# Mutating a nanobody against an Oxalobacteraceae 3'-5' exoribonuclease

The surface that the nanobody covered on this target, a 3'-5' exoribonuclease from Oxalobacteraceae, was built from helices, strands and connecting loops. It combined a cluster of acidic side chains with patches of aromatic and aliphatic ones. All structures and outcomes described here are model predictions, and experiments might show something different.

Target sequence, possibly a single domain of the enzyme: MEEKTRMKIFIDTEYTNLHAPGLISIGLVAETGEEAYFEVEYDANECSEFVRAVVVPLLGHEPNAIVQKHSLAALLRTWLEIVRPRRQDITICFDSQTDWDLLIVALNYQVPPWVEPRNVCYEIGDLLYQDFFAREGLPEHHALYDARANAYAFRERIAPIEVIGSERD

Starting nanobody: QVQLVEYGGGSVQAGGYLRLSCVASGSISSFYSMGWYRQAPGKERELVASINSAGRAYYADSVKGRFTISRDNAKNTVYLQMNSLKPEDTAVYYCAATVTRKGEADYWGQGTQVTVSS

The two are predicted to dock like this:
């Protein structure tokens, strides 16, 4: 029997700014339905105007998600191991390189060998992404809700007949 | 190179109205969102309103019910209708555009002054 499938986990991060991003929160949503969400202490003085207005007001409503920075790597590794099917590798799906970079930092640069990155920004359609928020009545720019939206809106681009015979931009 | 140009700033009396417009040099349909920030003298710049590609808008609490953001993709323009203006609305208003779903502004205009006198 061949092990050939990889389980997808969709992630999103919120961070202080684009120039020198400090992690604020991370959401993880396995395609099988399991979720994790963590908030960590961050420097409010490093936050951009957008982050202060939109991201920060959404924080602190899940007290059990607030964790110490030094504990985050172990919590992430433990959750990844719990959701991992036996002998199956994991693909971490993200729509921005910054999400992956911050996950690596959060894991203290100790990424499990059975985990690989995949940038899926072109596989998440804006219409489905916005449909998720409209249906759920949730705010954008919460790391867990955004990770859920990524999982909901993701569509694999492996349909040669549809690509060849219908549209090309 | 994307360029954003603000129009419509000026001086008005309290209780008056202004309409700001922001014209982009490229198609605004390529942006995830566009919005308006403002900076009053001695204060940090703050997000006032934004609108995404689906037409969903955000408003700062201080302007809800008084300001309305809208977009016209055919004209590559975003508008901010400012009603019931207060002296506290006095600021330089900046247009901003966001390329990705992350929400951070990637492009900024030069700003337009809005002055509301008592």
């Amino acid at each position: 029997m061949e092990e050939k499938t990889r389980m997808k986990i969709f992630i999103d991060t919120e961070y202080t700014n684009l120039h020198a991003p400090g992690l604020i929160s991370i959401g993880l949503v396995a395609e099988t339905g399991e979720e994790a969400y963590f908030e960590v202490e961050y420097d409010a003085n490093e936050c951009s105007e957008f982050v202060r207005a939109v991201v920060v007001p959404l924080l602190g409503h899940e007290p059990n998600a607030i964790v110490q920075k030094h504990s985050l790597a172990a919590l992430l590794r433990t959750w990844l191991e719990i959701v991992r099917p036996r002998r199956q590798d994991i693909t971490i799906c993200f729509d921005s390189q910054t999400d992956w970079d911050l996950l690596i930092v959060a894991l203290n640069y100790q990424v499990p060998p059975w985990v690989e990155p995949r940038n899926v920004c072109y596989e998440i359609g804006d219409l489905l992404y916005q449909d998720f928020f409209a249906r759920e009545g949730l705010p954008e720019h919460h790391a867990l809700y955004d990770a859920r939206a990524n999982a909901y809106a993701f569509r694999e681009r492996i349909a040669p007949i549809e690509v060849i015979g219908s549209e090309r931009d | 190179q994307v360029q954003l140009v603000e129009y419509g700033g000026g001086s008005v009396q309290a209780g008056g109205y202004l309409r700001l417009s922001c014209v982009a040099s490229g198609s605004i349909s390529s942006f995830y969102s566009m919005g308006w920030y403002r900076q009053a003298p001695g204060k940090e710049r703050e997000l006032v309103a934004s609108i995404n590609s689906a037409g969903r808008a955000y408003y700062a609490d201080s302007v809800k019910g008084r300001f309305t953001i809208s977009r016209d993709n055919a004209k590559n323009t975003v508008y901010l209708q400012m009603n019931s203006l207060k002296p506290e609305d006095t600021a330089v208003y900046y247009c901003a555009a966001t390329v990705t779903r992350k929400g951070e502004a990637d492009y900024w205009g030069q700003g337009t002054q809005v002055t509301v006198s008592s």

Residues are numbered sequentially along each chain, not by an antibody scheme. Each design was made from the best design so far and compared with it.

## R56S and G103R

The R56S/G103R variant was predicted to bind far less avidly than the starting nanobody. In CDR2, Arg56 had formed a hydrogen bond with the target's Gln130 and a salt bridge with Glu140, while Gly103 in CDR3 had only grazed the target's Phe50 and His141. Serine shortened and neutralized the first position, and arginine added bulk and charge to the second. The variant had no reliable binding geometry, and either mutation could have been responsible.

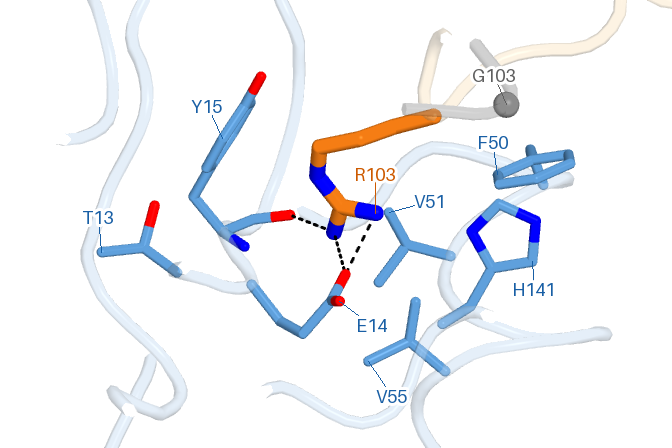
G103R near the target's Tyr15, Phe50 and His141, with the old side chain in gray, the new one in orange and target residues in blue. Dashes in these pictures mark polar contacts in a single prediction; the description keeps to bonds found in a majority of the models.

## G103N

The computed effect of G103N on binding was unfavorable. Asn103 made no lasting contact with the target, and neighboring interactions shifted. The nanobody's Tyr32 lost its hydrogen bond to Gln130, Tyr58 left Val54, and Tyr37 moved from Glu49 to Ala53, although Lys102 gained packing against Asp95. Glycine permits backbone angles that other residues adopt with difficulty, so replacing it may have altered how CDR3 sat on the target.

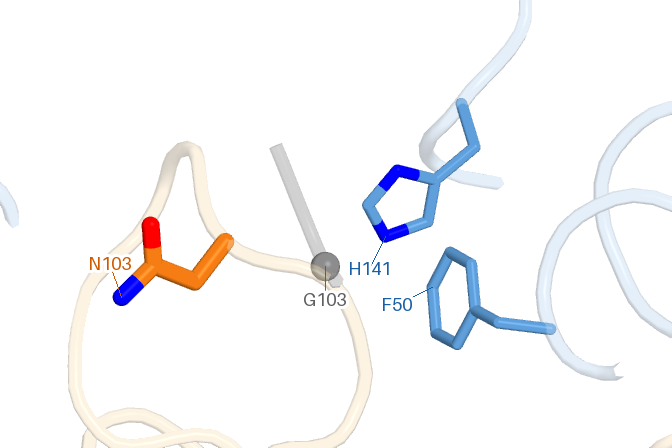
G103N beside the target's Phe50 and His141.

## Y32H and R101F

The Y32H/R101F mutant looked like a large step backward in predicted binding. Tyr32 in CDR1 had rested against the target's Asp126, Tyr129 and Glu140, with hydrogen bonds to Gln130 and Glu140. Arg101 in CDR3 had paired with Asp95 and Asp126 while lying against Ile124 and Tyr129. Histidine has less reach than tyrosine, and phenylalanine cannot form salt bridges. No dependable complex emerged, and the two effects could not be separated.

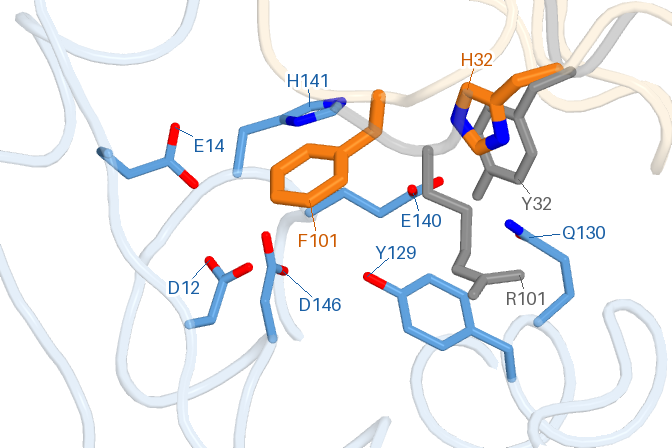
R101F and Y32H, overlaid on the earlier design's pose, near the target's Asp12, Tyr129, Gln130 and Glu140.

## Y32K and Y58M

The Y32K/Y58M variant was expected to bind about as well as the best design so far, and it was not adopted. Lys32 gave up the tyrosine's hydrogen bonds and merely brushed the target's Asp126. In CDR2, Met58 kept contact with Val54 but not Ala53. Neither aromatic ring therefore appeared indispensable, though a positive charge near acidic residues may have offset some of the loss.

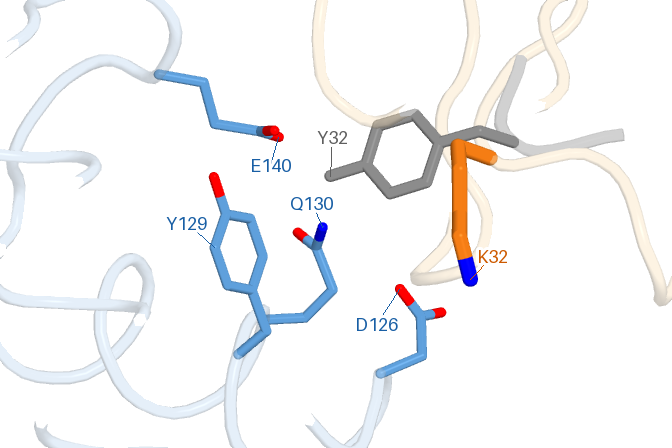
Y32K near the target's Asp126, Tyr129, Gln130 and Glu140.

## G103R and A105V

Together, G103R and A105V were strongly unfavorable for modelled binding. Gly103 had lain lightly against the target's Phe50 and His141, whereas Ala105, also in CDR3, had made no persistent contact. The variant could not be placed on the target with confidence. Arg103 had now appeared in two such designs, which made it the likelier cause, although valine could also have disturbed the loop.

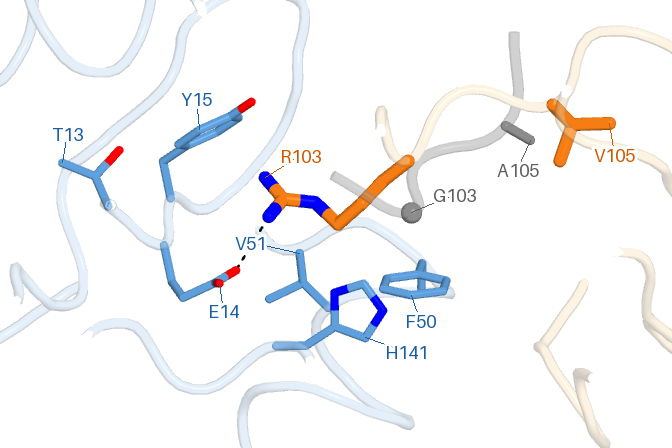
G103R and A105V near the target's Tyr15, Phe50, Val51 and His141.

## Y32E and G103N

In the predictions, the Y32E/G103N mutant was a major setback, with no well-defined binding mode. Glu32 put a negative charge where tyrosine had touched the target's Asp126 and Glu140. Because G103N alone had cost less, the glutamate probably added to the damage, perhaps through repulsion. That reading also fitted the tolerance of lysine at this position.

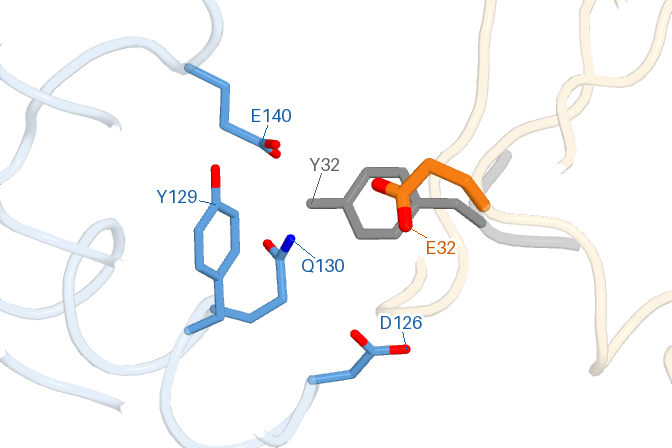
Y32E, overlaid on the earlier design's pose, among the target's Asp126, Tyr129, Gln130 and Glu140.

## S30R and A57T

The S30R/A57T variant was predicted to bind more avidly than the best design so far, and both mutations were carried forward. Neither position 30 in CDR1 nor position 57 in CDR2 touched the target consistently, before or after, so the contacts did not explain the gain. Added positive charge near an acidic surface, or a change in loop shape, might have contributed.

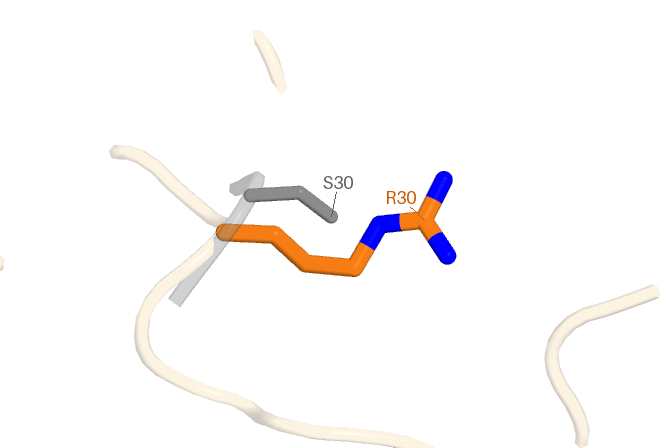
S30R, with no target residue close enough to be drawn.

## R56S and R101H

The calculated effect of R56S with R101H was highly unfavorable. Arg56 had bonded to the backbone of the target's Leu138 and paired with Glu140. Arg101 had bridged Asp95 and Asp126, packed against Ile124 and Tyr129, and donated a hydrogen bond to the Ile124 backbone. Serine and histidine are both shorter than arginine and largely uncharged at neutral pH. The complex became uncertain, but the loss could not be assigned to either mutation.

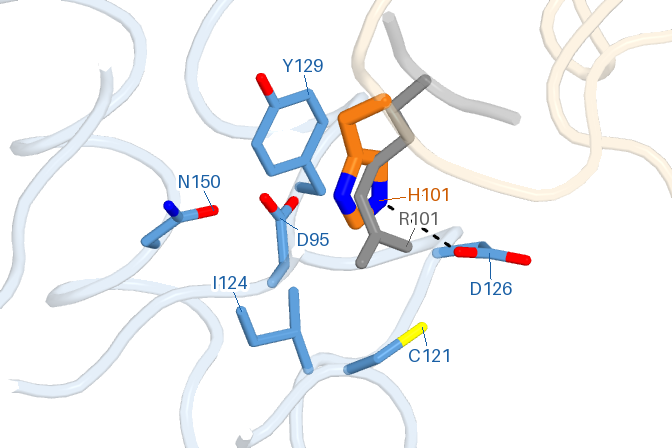
R101H near the target's Asp95, Ile124, Asp126 and Tyr129.

## A54G

The A54G mutant looked like an improvement in modelled binding and became the best design so far. Ala54 in CDR2 had packed against the target's Gln130. With the methyl group gone, the Gly54 backbone formed a hydrogen bond to that glutamine, as did the neighboring Ser53. Meanwhile, the nanobody's Tyr32 and Asn52 lost their bonds to Gln130, and Arg56 lost its salt bridge to Glu140. The smaller residue may have let the loop meet Gln130 more comfortably, outweighing those losses.

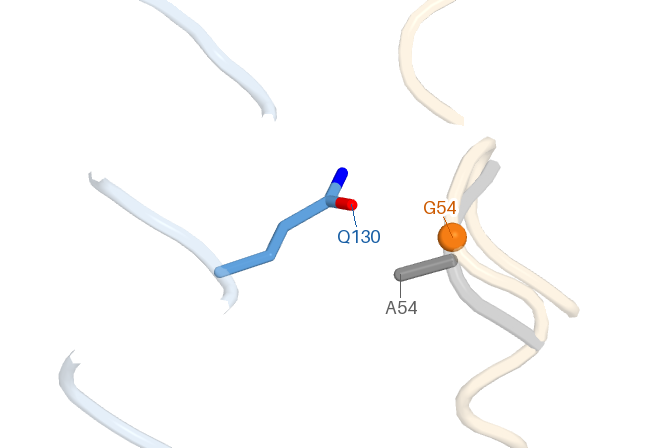
A54G next to the target's Gln130.

## G103V

The G103V variant was expected to bind much less avidly than the best design so far. Valine might seem a suitable partner for the target's Phe50, which glycine had scarcely touched, yet no convincing complex resulted. This single mutation showed that a nonpolar side chain was also poorly accepted here. Branching close to the backbone could have crowded the site or restricted the bend of CDR3.

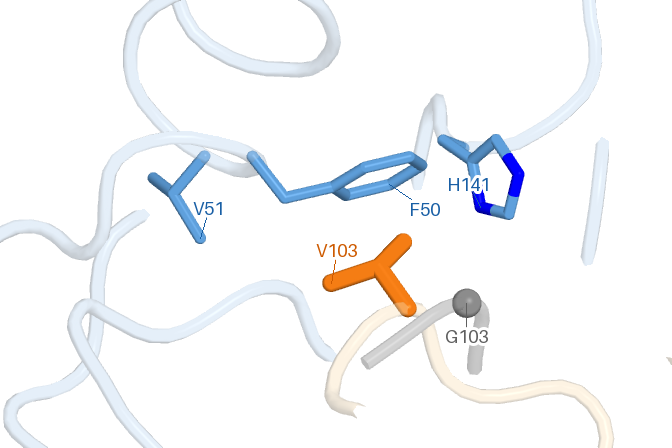
G103V near the target's Phe50, Val51 and His141.

## R101Q

R101Q had a sharply unfavorable effect on predicted binding and left the nanobody without a settled position. Arg101 had formed salt bridges to the target's Asp95 and Asp126, hydrogen bonds to the backbone of Cys121 and Ile124, and packing contacts that included Tyr129. Glutamine can donate hydrogen bonds, but it is shorter and neutral. Since nothing else changed, the result suggested that this site needed arginine's charge, its reach, or both.

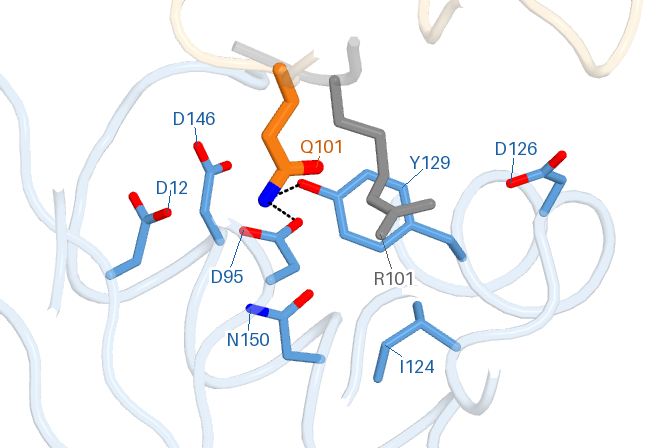
R101Q among the target's Asp95, Ile124, Asp126 and Tyr129.

## R56Y and R101L

By computation, the R56Y/R101L mutant marked a steep decline in binding, and its placement was unreliable. Arg56 had retained only its hydrogen bond to the backbone of the target's Leu138. Leucine at 101 offered nonpolar surface for Ile124 and Tyr129 but nothing to pair with the aspartates. Given R101Q, losing Arg101 was a sufficient explanation, so little could be concluded about Tyr56.

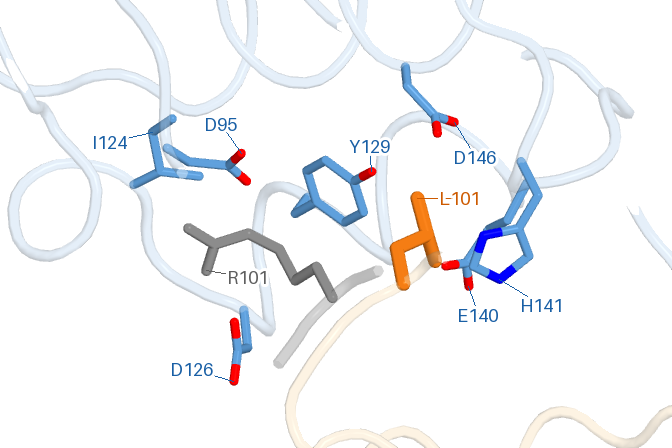
R101L, overlaid on the earlier design's pose, near the target's Asp95, Ile124, Asp126 and Tyr129.

## Y32F and R101G

The Y32F/R101G variant was predicted to bind far more weakly than the best design so far. Phenylalanine preserved the ring that had packed against the target's Asp126, Tyr129, Gln130 and Glu140, but lacked the hydroxyl for bonding to Glu140. Glycine removed the whole Arg101 side chain. No trustworthy complex was obtained, and the probable cost of losing arginine masked any effect of Phe32.

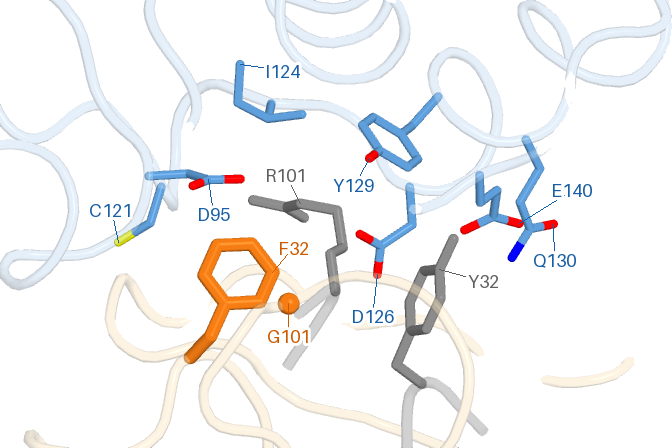
R101G and Y32F near the target's Asp95, Asp126, Tyr129 and Glu140.

## T98S and V99S

The modelled effect of T98S with V99S was favorable, and both CDR3 mutations were carried forward. Neither original residue had held a contact with the target. Ser98 still made none, while Ser99 lightly touched Ile164 and Gly165 in the target's C-terminal tail. Elsewhere, the nanobody's Tyr32 and Asn52 regained hydrogen bonds to Gln130, and Ser53 gained one to Asp126, although Tyr32 lost packing against Asp126, Gln130 and Glu140. Removing the branched side chains may have let the loops resettle, but neither serine was tested alone.

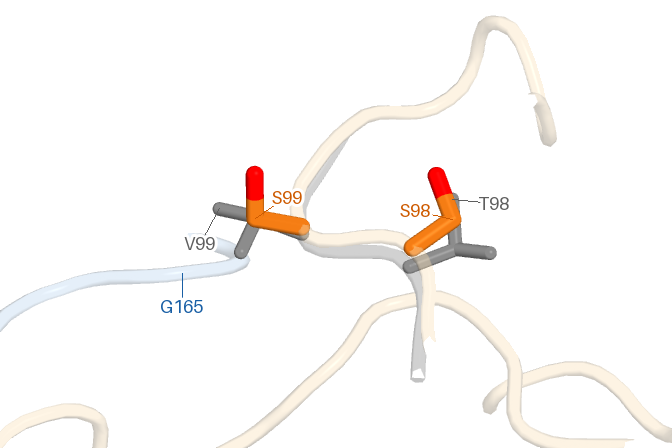
V99S and T98S near the target's Gly165.

## S27W and R101L

The S27W/R101L mutant appeared to be a long step backward in expected affinity, with no clear binding geometry. Ser27 in CDR1 had shared a backbone hydrogen bond with the target's Arg168, an interaction that tryptophan could in principle keep. Leucine, however, could not replace the salt bridge from Arg101 to Asp95. That loss was the more plausible cause, although the bulk of tryptophan could not be excluded.

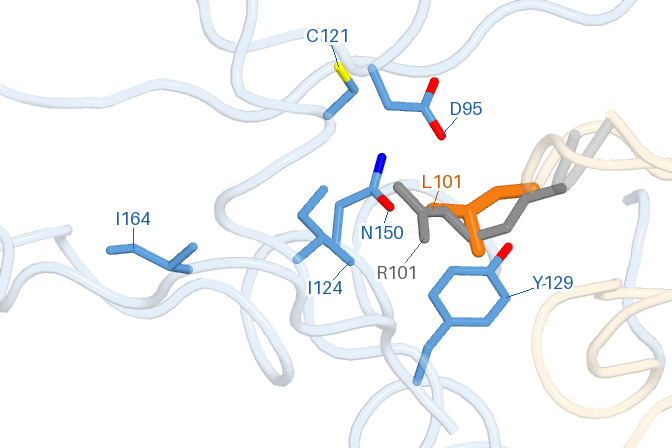
R101L near the target's Asp95, Ile124, Tyr129 and Ile164.

## R30G and G103N

The R30G/G103N variant was computed to bind much less avidly than the best design so far. Arg30 had by now acquired a backbone hydrogen bond to the target's Gly165, whereas Gly30 made no stable contact. Asn103 packed against Phe50 and His141, Tyr32 regained contact with Asp126, and Arg101 recovered its salt bridge there. However, Ser53 lost its bond to Asp126, and the Lys102 backbone lost its bond to His141. The asparagine may have displaced CDR3 while glycine loosened CDR1, though their shares of the loss were unknown.

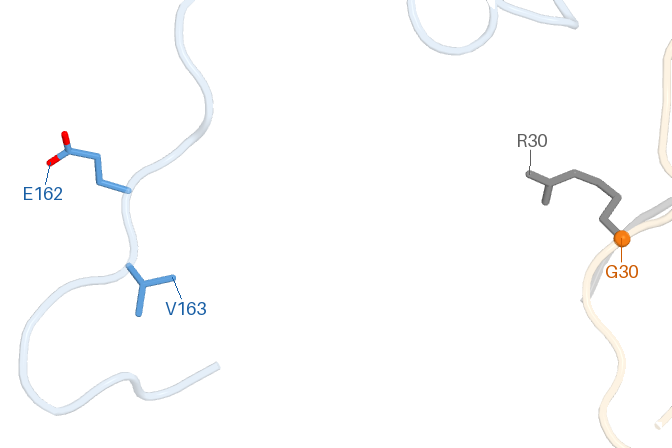
R30G near the target's Glu162 and Val163.

## S29A and G103D

S29A with G103D was unfavorable for predicted binding. Ser29 in CDR1 had formed backbone and side-chain hydrogen bonds to the backbone of the target's Ser166 and packed against Arg168, and Ala29 kept none of these contacts. Asp103 packed against Phe50 and His141 and bonded to the histidine, but brought a negative charge close to Glu140. The nanobody's Leu47 gained contact with Phe50, while Ser53 lost its bond to Gln130 and the Lys102 backbone lost its bond to His141. Either mutation could have outweighed the new contacts.

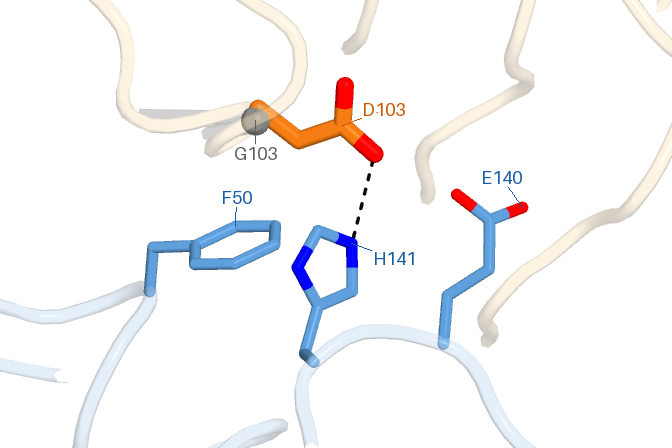
G103D beside the target's Phe50, Glu140 and His141.

## The resulting nanobody

The best design overall carried S30R, A54G, A57T, T98S and V99S. It was predicted to bind far better than the starting nanobody, and its interface was modelled with confidence.

Final sequence: QVQLVEYGGGSVQAGGYLRLSCVASGSISRFYSMGWYRQAPGKERELVASINSGGRTYYADSVKGRFTISRDNAKNTVYLQMNSLKPEDTAVYYCAASSTRKGEADYWGQGTQVTVSS

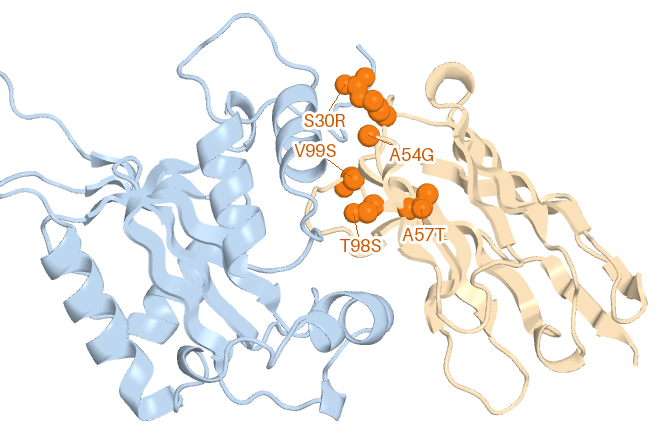
The final complex, with the target in pale blue, the nanobody in pale orange and the side chains that differ from the start as orange spheres.

## What the predictions favored at this surface

The predictions favored long, positively charged side chains in CDR3. Arg101 paired with the target's Asp95 while packing against Ile124 and Tyr129, and every design that replaced it fared far worse. Lys102 reached Asp12 and Asp99 and lay against Tyr15, although its importance was never tested by mutation. Position 103 favored glycine, since all designs with arginine, asparagine, valine or aspartate there lost ground, even when they added contacts.

Around the target's Asp126, Gln130 and Glu140, the favored arrangement was a hydrogen-bond network from the nanobody's Tyr32, Asn52 and Ser53, with glycine at 54. Position 32 accepted lysine alongside Y58M, whereas glutamate appeared harmful. The serine pair at 98 and 99 was also preferred, and CDR1 residues 27 to 30 held the target's tail mainly through backbone hydrogen bonds.

On the helix spanning the target's Glu49 to Val54, the nanobody's Arg45 and Glu44 supplied complementary charges to Glu49 and Arg52, while Tyr37, Leu47 and Tyr58 supplied packing. Of these, only position 58 was varied, and methionine appeared tolerable there. Overall, the predictions argued against replacing Arg101, adding a side chain at 103, or bringing negative charge close to Asp126 and Glu140.